Substitutions in a minibinder against ScpB

The target is the SMC-Scp complex subunit ScpB from Cuniculiplasma.

Target sequence: MDIQRKIEAILFATEEPVGIMEISSILLEDQNIIRKELRRLMKDYSARETCITISNVGKKYRMVLKNEYSDLVKGVAKPELSPEQIRLLTLILNNDRTMKGEVKEKFKMQSDFLIHSLKRTGFIKSIKYRNTEIYELTNKFYKYFNMEKNKIQKKGNDDGSEMKDE

Starting binder sequence: MIEKLREMVGKAKTQEEVAKVLYDFMLNFGVRQRIDNMPSLIQLLLYLAAAEVDENTTNEEIFEKFIKVLKRYSDSEKIKMFLEDLDSN

Predicted complex (target, then binder):
């Protein structure tokens, strides 16, 4: 009966932008009906004097802040990771394999602290490899950054060769 | 929208200011869209773009490197959303 209210509730509660198919699945309603009611809801929100609108980015919908209020609230968006932690994560993301020696070379005295911190918080894991350790990103990393683990990222080794199966 | 960002980057006087312009622009997007973890994600992307940046790299080149990094990781929904927003009028 109250399909617009149900859509509104989903948009309010969701932590991620949501598409028509997903809303249709949650409400067990036809996608065409969801699309029509969502369009009406968006029109209703655009007519209101409020700081909220419903955005369509990448065919996904979410209640969002209007542009003119973004500077007002930007300060509440604080980073959870330090710049150096992110720099180490970047190194590991960029390499197919990252050895302990590589981290020590790039991060010097901070390396043990950064490795320990990222292992403790679950962003990296270590794997024994011969007489050293290699570091890999965890599923927590990929979920945190909303990235997919990329098998194609596994190409040529640090030997500098490009992986070509020709 | 992408041309507005390109113009803002072009006006920056230092490479550090370029990074701030890119960070603020993408952060404003993330705040408006209520996307979690945007500060860390943007910093990650900036570090990735900076891997081949030196003192001789121009503002336009830094901008292009940043766009290249975004496209490389566009399987991320957050990054894909930002790219689509940039391509919109």
């Amino acid at each position: 009966m109250d399909i617009q209210r149900k859509i509104e509730a989903i948009l309010f509660a969701t932590e991620e932008p949501v598409g028509i198919m997903e809303i249709s699945s949650i409400l067990l309603e036809d996608q065409n009906i969801i699309r029509k009611e969502l369009r009406r809801l968006m029109k209703d929100y655009s007519a209101r004097e409020t700081c909220i609108t419903i955005s369509n980015v990448g065919k996904k919908y979410r209640m969002v802040l209007k542009n003119e209020y973004s500077d007002l609230v930007k300060g509440v968006a604080k980073p959870e990771l330090s710049p150096e932690q992110i720099r180490l994560l970047t190194l590991i993301l960029n390499n197919d394999r990252t050895m302990k020696g590589e981290v020590k070379e790039k991060f010097k005295m901070q390396s043990d602290f950064l490795i320990h911190s990222l292992k403790r918080t679950g962003f990296i894991k270590s794997i024994k490899y011969r007489n050293t350790e290699i570091y890999e990103l965890t599923n927590k990393f990929y979920k945190y950054f909303n990235m997919e683990k990329n098998k194609i990222q596994k190409k040529g080794n640090d030997d500098g060769s490009e992986m070509k199966d020709e | 929208m992408i041309e507005k960002l390109r113009e803002m980057v072009g006006k920056a006087k230092t490479q550090e200011e370029v990074a701030k312009v890119l960070y603020d622009f993408m952060l404003n997007f993330g705040v408006r869209q209520r996307i979690d973890n945007m500060p860390s994600l943007i910093q990650l992307l900036l570090y990735l773009a900076a891997a081949e940046v030196d003192e001789n790299t121009t503002n336009e080149e830094i901008f292009e490197k940043f766009i290249k990094v975004l496209k490389r990781y566009s399987d991320s929904e957050k990054i894909k959303m930002f790219l689509e927003d940039l391509d919109s009028n």

Every structure and binding outcome here is a prediction drawn from a modelled interface, not a measurement.

The first variant makes two substitutions in the binder's second helix, Asn28→Leu and Phe29→Leu. Asn28 rests against the target's Ser70 and hydrogen-bonds to its Lys74, while Phe29 has no consistent target contact. With both applied, predicted binding is greatly reduced, and the starting sequence remains the working design. No reliable bound arrangement emerges, so the lost hydrogen bond is only a possible cause.

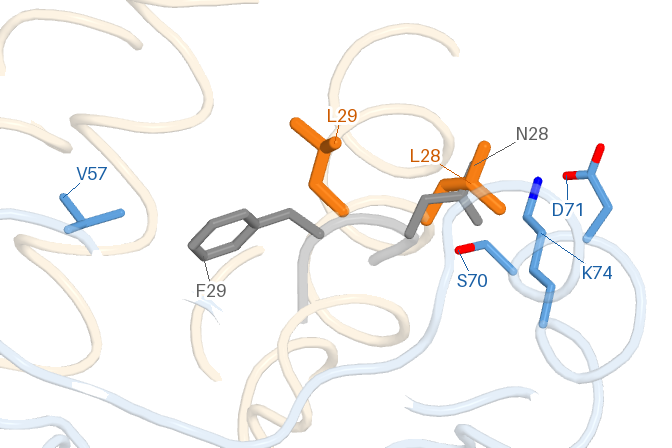
Asn28→Leu and Phe29→Leu, with old side chains in gray, new ones in orange, and target residues including Ser70 and Lys74 in blue. In every panel, a dashed line is a polar contact in that particular model; the text follows the consensus of the predictions, so the two can differ.

Next come Asn28→Gln, lengthening that same polar side chain, and Leu44→Ser. Leu44, on the binder's third helix, nestles among the target's Ile86, Leu89, Thr90, Phe145 and Met147. If these are applied, binding is expected to fall sharply, so neither is kept. The binder cannot be placed with confidence. Serine plausibly leaves the hydrophobic patch uncovered, though the glutamine may contribute.

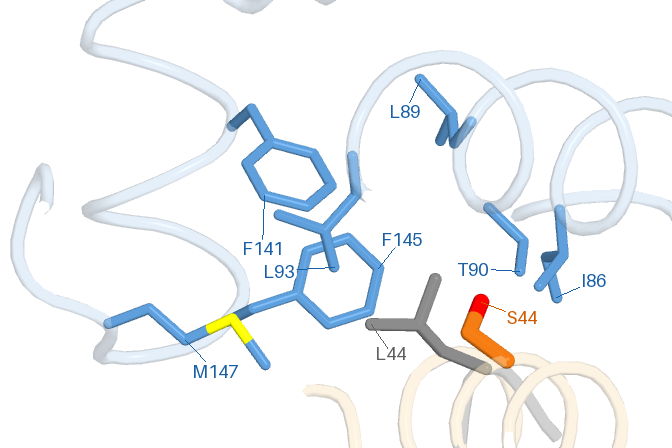
Leu44→Ser, overlaid on the earlier design's pose, among target Ile86, Leu89, Phe145 and Met147.

Asn37→Trp and Leu41→Trp both alter the third helix. Asn37 hydrogen-bonds to the backbone of target Tyr144, and Leu41 leans on target Phe145. Edited this way, the binder is predicted to bind less strongly, and the pair is dropped. Its placement is uncertain, but two bulky rings may be more than this surface accommodates.

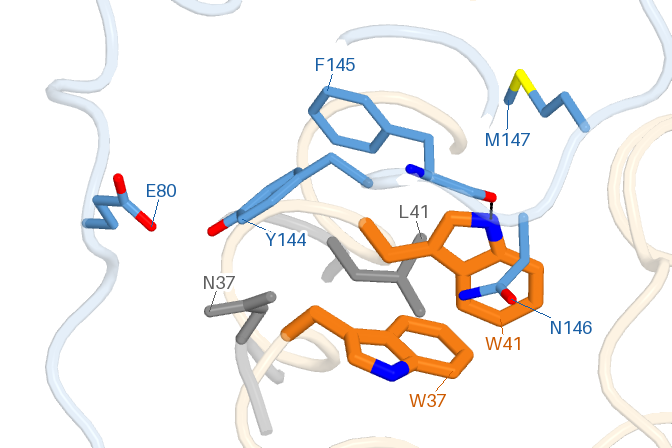
Asn37→Trp and Leu41→Trp beside target Tyr144 and Phe145.

Ser40→Asn changes a third-helix residue that hydrogen-bonds to target Tyr144 and touches its neighbour Phe145. Introduced into the working design, it is a neutral change for predicted binding and is not adopted. Asparagine keeps those contacts, reaches the target's Pro79 and Ile86, and bonds to the backbone of its Glu80 and Leu81. The cost of stripping water from the amide may offset the new bonds.

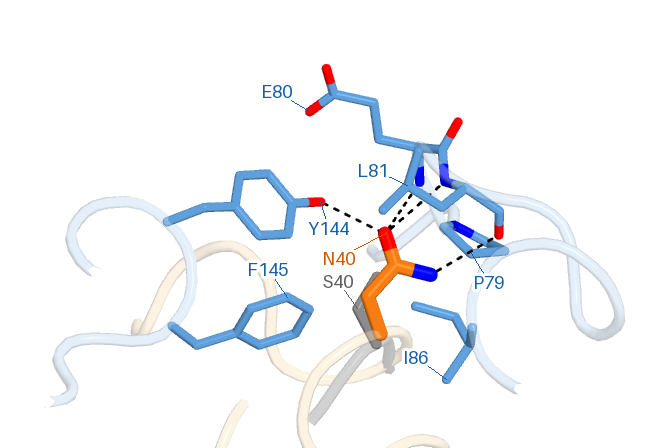
Ser40→Asn with target Glu80, Leu81, Tyr144 and Phe145.

Pro39→Tyr is paired with Glu77→Leu. Pro39, in the third helix, lies against target Ala77 and Pro79, while Glu77, in the fifth, bonds through its backbone to target Asn146. In a word, the prediction is neutral, and the working design stands. Tyrosine adds a hydrogen bond to the backbone of target Lys74, and leucine trades the Asn146 bond for contact with target Glu16. Gains and losses may cancel.

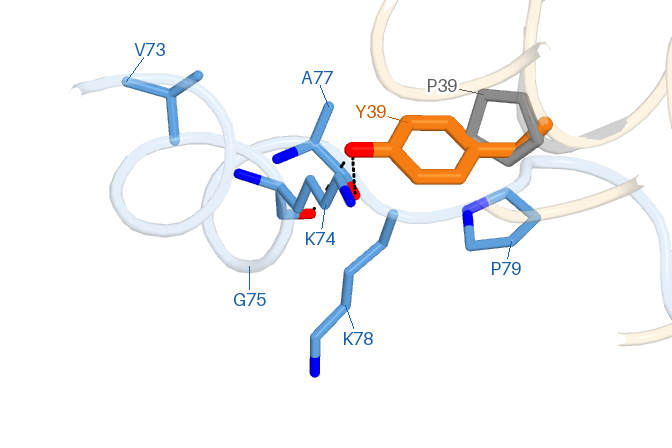
Pro39→Tyr near target Lys74, Ala77 and Pro79.

Glu84→Pro replaces a fifth-helix residue that only grazes target Val57 and Gly58. With it applied, modelled binding is roughly maintained, and it is not carried forward. Proline finds no lasting partner, and contacts around target Asn146 reshuffle. The position seems too peripheral to matter much.

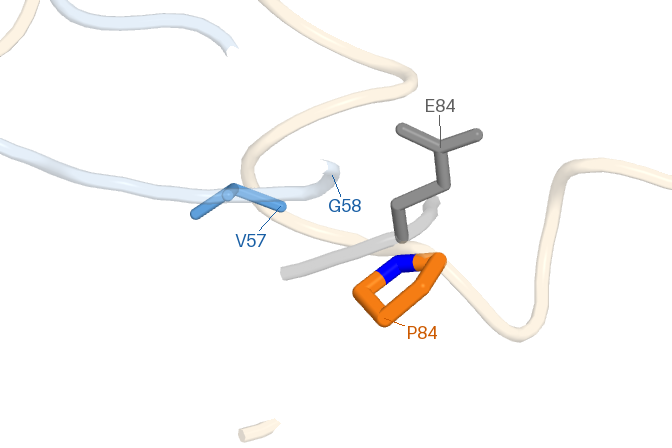
Glu84→Pro beside target Val57 and Gly58.

Tyr47→Phe and Leu48→Val trim the third helix's side chains. Tyr47 lies across target Ile86, Arg87 and Thr90, and Leu48 meets target Thr90 and Leu93. If both are applied, binding is expected to stay flat, so the working design is unchanged. Phenylalanine keeps the same partners, suggesting that the hydroxyl is dispensable. Valine hardly reaches the target, at little apparent cost.

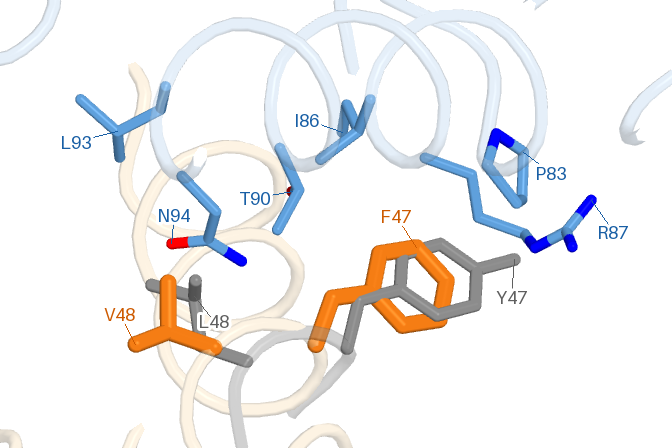
Tyr47→Phe and Leu48→Val facing target Ile86, Arg87, Thr90 and Leu93.

Glu77→Lys reverses the charge of the binder residue whose backbone bonds to target Asn146. So edited, the binder is predicted to bind more strongly, and this becomes the working design. Lysine retains the backbone bond and forms a salt bridge with target Glu16. Charge pairing is the likely reason, since the earlier variant carrying leucine here also reached Glu16 but brought no gain.

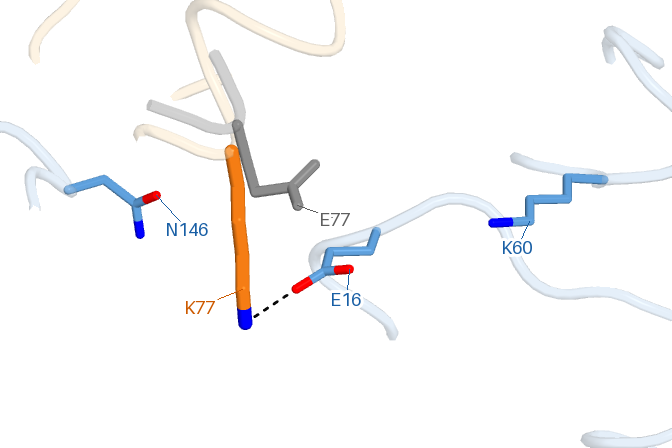
Glu77→Lys with target Glu16, Lys60 and Asn146.

Ala51→Asp and Lys78→Tyr come together. Ala51, in a binder loop, brushes target Asn94. Lys78, in the fifth helix, touches target Asn146 and bonds to the backbone of target Tyr144. The pair is an improvement for predicted binding, and both join the working design. Aspartate makes no stable contact, while tyrosine sits against Asn146. Elsewhere, binder Gln33 gains a hydrogen bond to target Arg62, and binder Lys77 moves its salt bridge to target Glu15. These adjustments may help, but neither substitution can be credited alone.

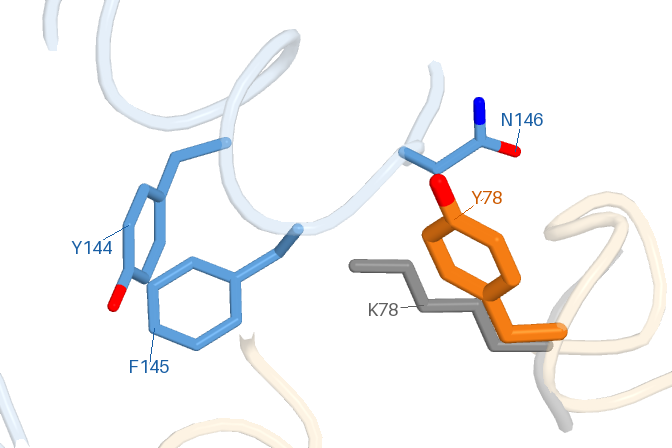
Lys78→Tyr beside target Tyr144, Phe145 and Asn146.

Ile2→Met changes a first-helix residue with no regular target contact, and Leu48→Trp enlarges the side chain against target Thr90 and Leu93. In short, the predicted result is much worse, and both are discarded. Tryptophan touches target Leu93 and Asn94 but leaves Thr90, and binder Arg34 loses its bond to the backbone of target Phe12. Since valine was tolerated here, excess bulk may be shifting the binder, although an effect of the methionine cannot be excluded.

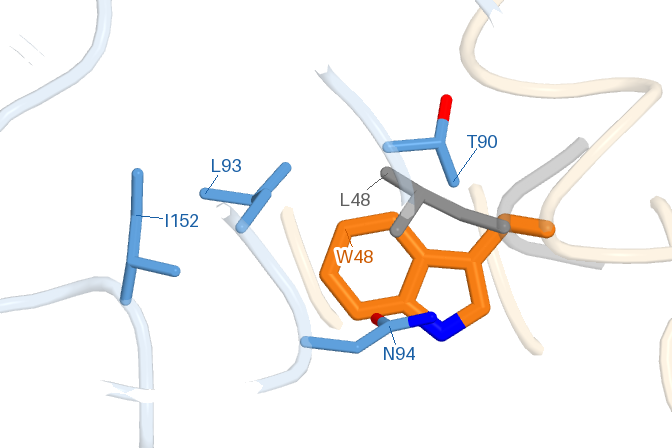
Leu48→Trp near target Thr90, Leu93 and Asn94.

Leu41→Trp returns alongside Leu44→Lys. Both leucines touch target Phe145, and Leu44 also meets target Ile86, Thr90 and Met147. If these are applied, computed binding drops steeply, so the leucines stay. There is no trustworthy pose to inspect, but burying a charge in a hydrophobic patch is probably costly, and tryptophan may add crowding.

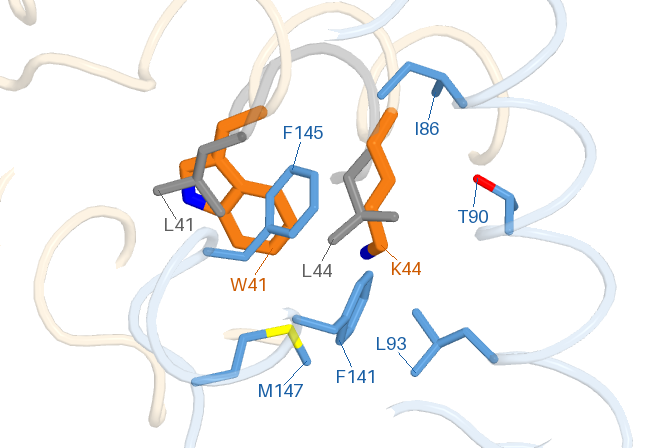
Leu44→Lys and Leu41→Trp among target Ile86, Thr90, Phe145 and Met147.

Pro39→Asp and Arg72→Glu make the binder more negative. Pro39 now only skims target Pro79, while Arg72, in the fourth helix, forms a salt bridge with target Asp158. The edited binder is expected to bind less strongly and is set aside. Aspartate remains at the fringe of Pro79, and glutamate just reaches target Lys154. Losing the salt bridge is a reasonable explanation, though it is not tested separately.

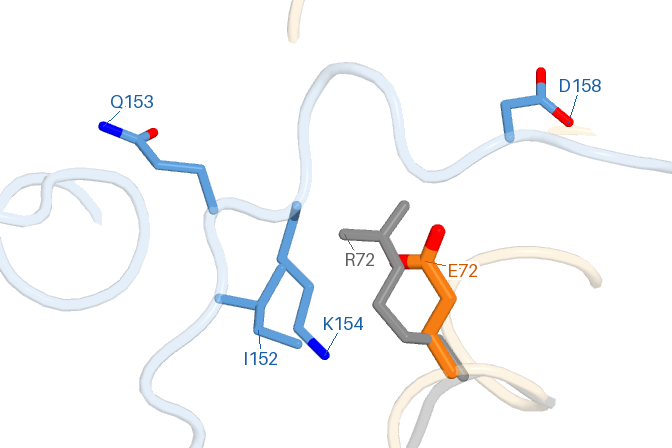
Arg72→Glu with target Lys154 and Asp158.

Asn37→Pro is combined with another try of Ser40→Asn. In the working design, Asn37 bonds to the backbone of target Tyr144, and Ser40 touches that residue and target Phe145. Introduced together, they improve predicted binding and are carried forward. Proline rests on Tyr144, while the new asparagine bonds to Tyr144 and the backbone of target Glu80 and Leu81. Ser40→Asn alone was neutral in an earlier background, so proline may help by steadying the start of the third helix, but its own effect is not isolated.

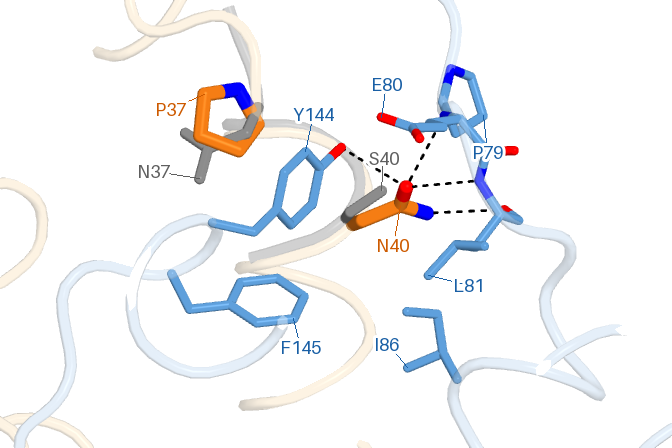
Ser40→Asn and Asn37→Pro beside target Glu80, Leu81, Tyr144 and Phe145.

Leu41→Tyr and Gln43→Tyr place rings on the third helix, where Leu41 contacts target Phe145 and Gln43 contacts target Ile86. Summed up briefly, the prediction is far worse, and neither is retained. No dependable complex is obtained. Crowding would fit the other variants with a large ring at binder position 41, though each also carried a second substitution.

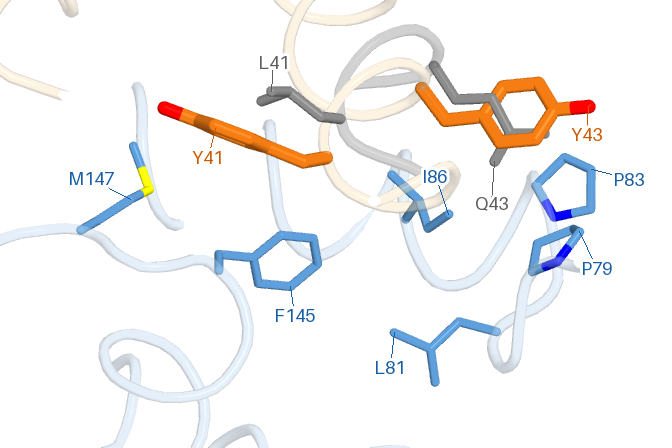
Gln43→Tyr and Leu41→Tyr near target Pro83, Ile86 and Phe145.

Arg32→Gln is tried with Tyr78→Met. Arg32, in the second helix, shares a backbone hydrogen bond with target Leu65 and touches target Asn67, while Tyr78 now lies against target Phe145 and Asn146. With both applied, predicted binding is reduced, and the working design holds. Glutamine keeps the backbone bond and adds a hydrogen bond to Asn67, but methionine makes no steady contact and binder Pro37 leaves target Tyr144. Looser packing there seems the likelier cause.

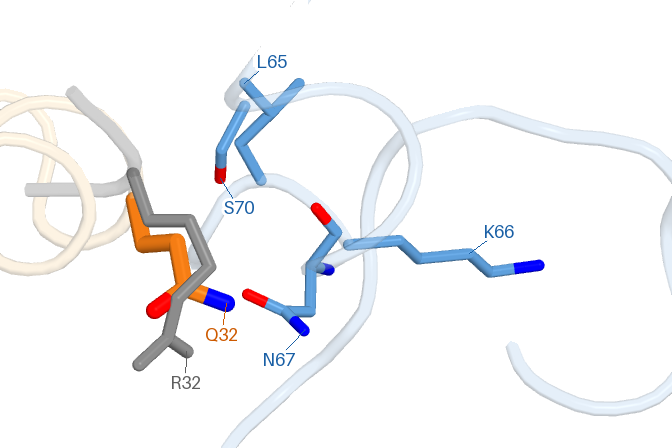
Arg32→Gln beside target Leu65, Lys66, Asn67 and Ser70.

The best design overall carries Asn37→Pro, Ser40→Asn, Ala51→Asp, Glu77→Lys and Lys78→Tyr. It is predicted to bind far better than the start, with a confidently modelled interface.

Final sequence: MIEKLREMVGKAKTQEEVAKVLYDFMLNFGVRQRIDPMPNLIQLLLYLAADEVDENTTNEEIFEKFIKVLKRYSDSKYIKMFLEDLDSN

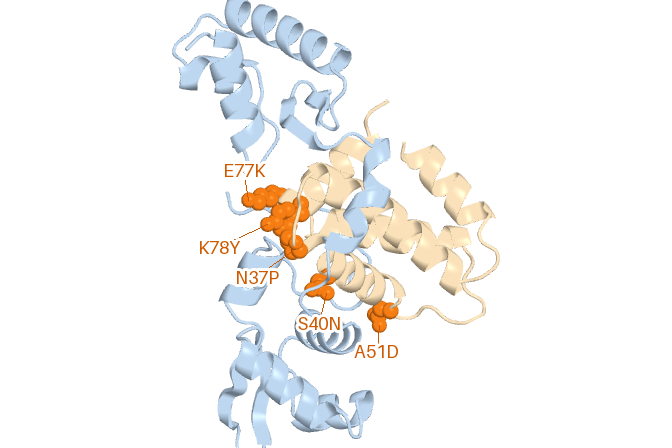
The whole final complex, with the target in pale blue, the binder in pale orange and the substituted side chains as orange spheres.

The predictions favor a binder whose third helix covers the target's Ile86, Thr90, Leu93, Phe145 and Met147 with moderately sized hydrophobic side chains. That means leucine at binder positions 41 and 44, leucine or valine at 48, and an aromatic ring at 47. Beside this core, they favor binder Pro37 and Asn40 as a pair, meeting target Tyr144 and the backbone of target Glu80 and Leu81.

Around the edges, the clearest preference is for lysine at binder position 77, near the target's acidic Glu15 and Glu16. Paired substitutions more tentatively support binder Tyr78 against target Asn146, binder Asn28 bonding to target Lys74, and binder Arg72 near target Asp158. Binder residues 32 to 34 add hydrogen bonds along the target strand from Arg62 to Leu65. Also judging from pairs, the predictions argue against polar or charged residues at binder position 44, large rings at 41 or 48, and a negative charge at 72.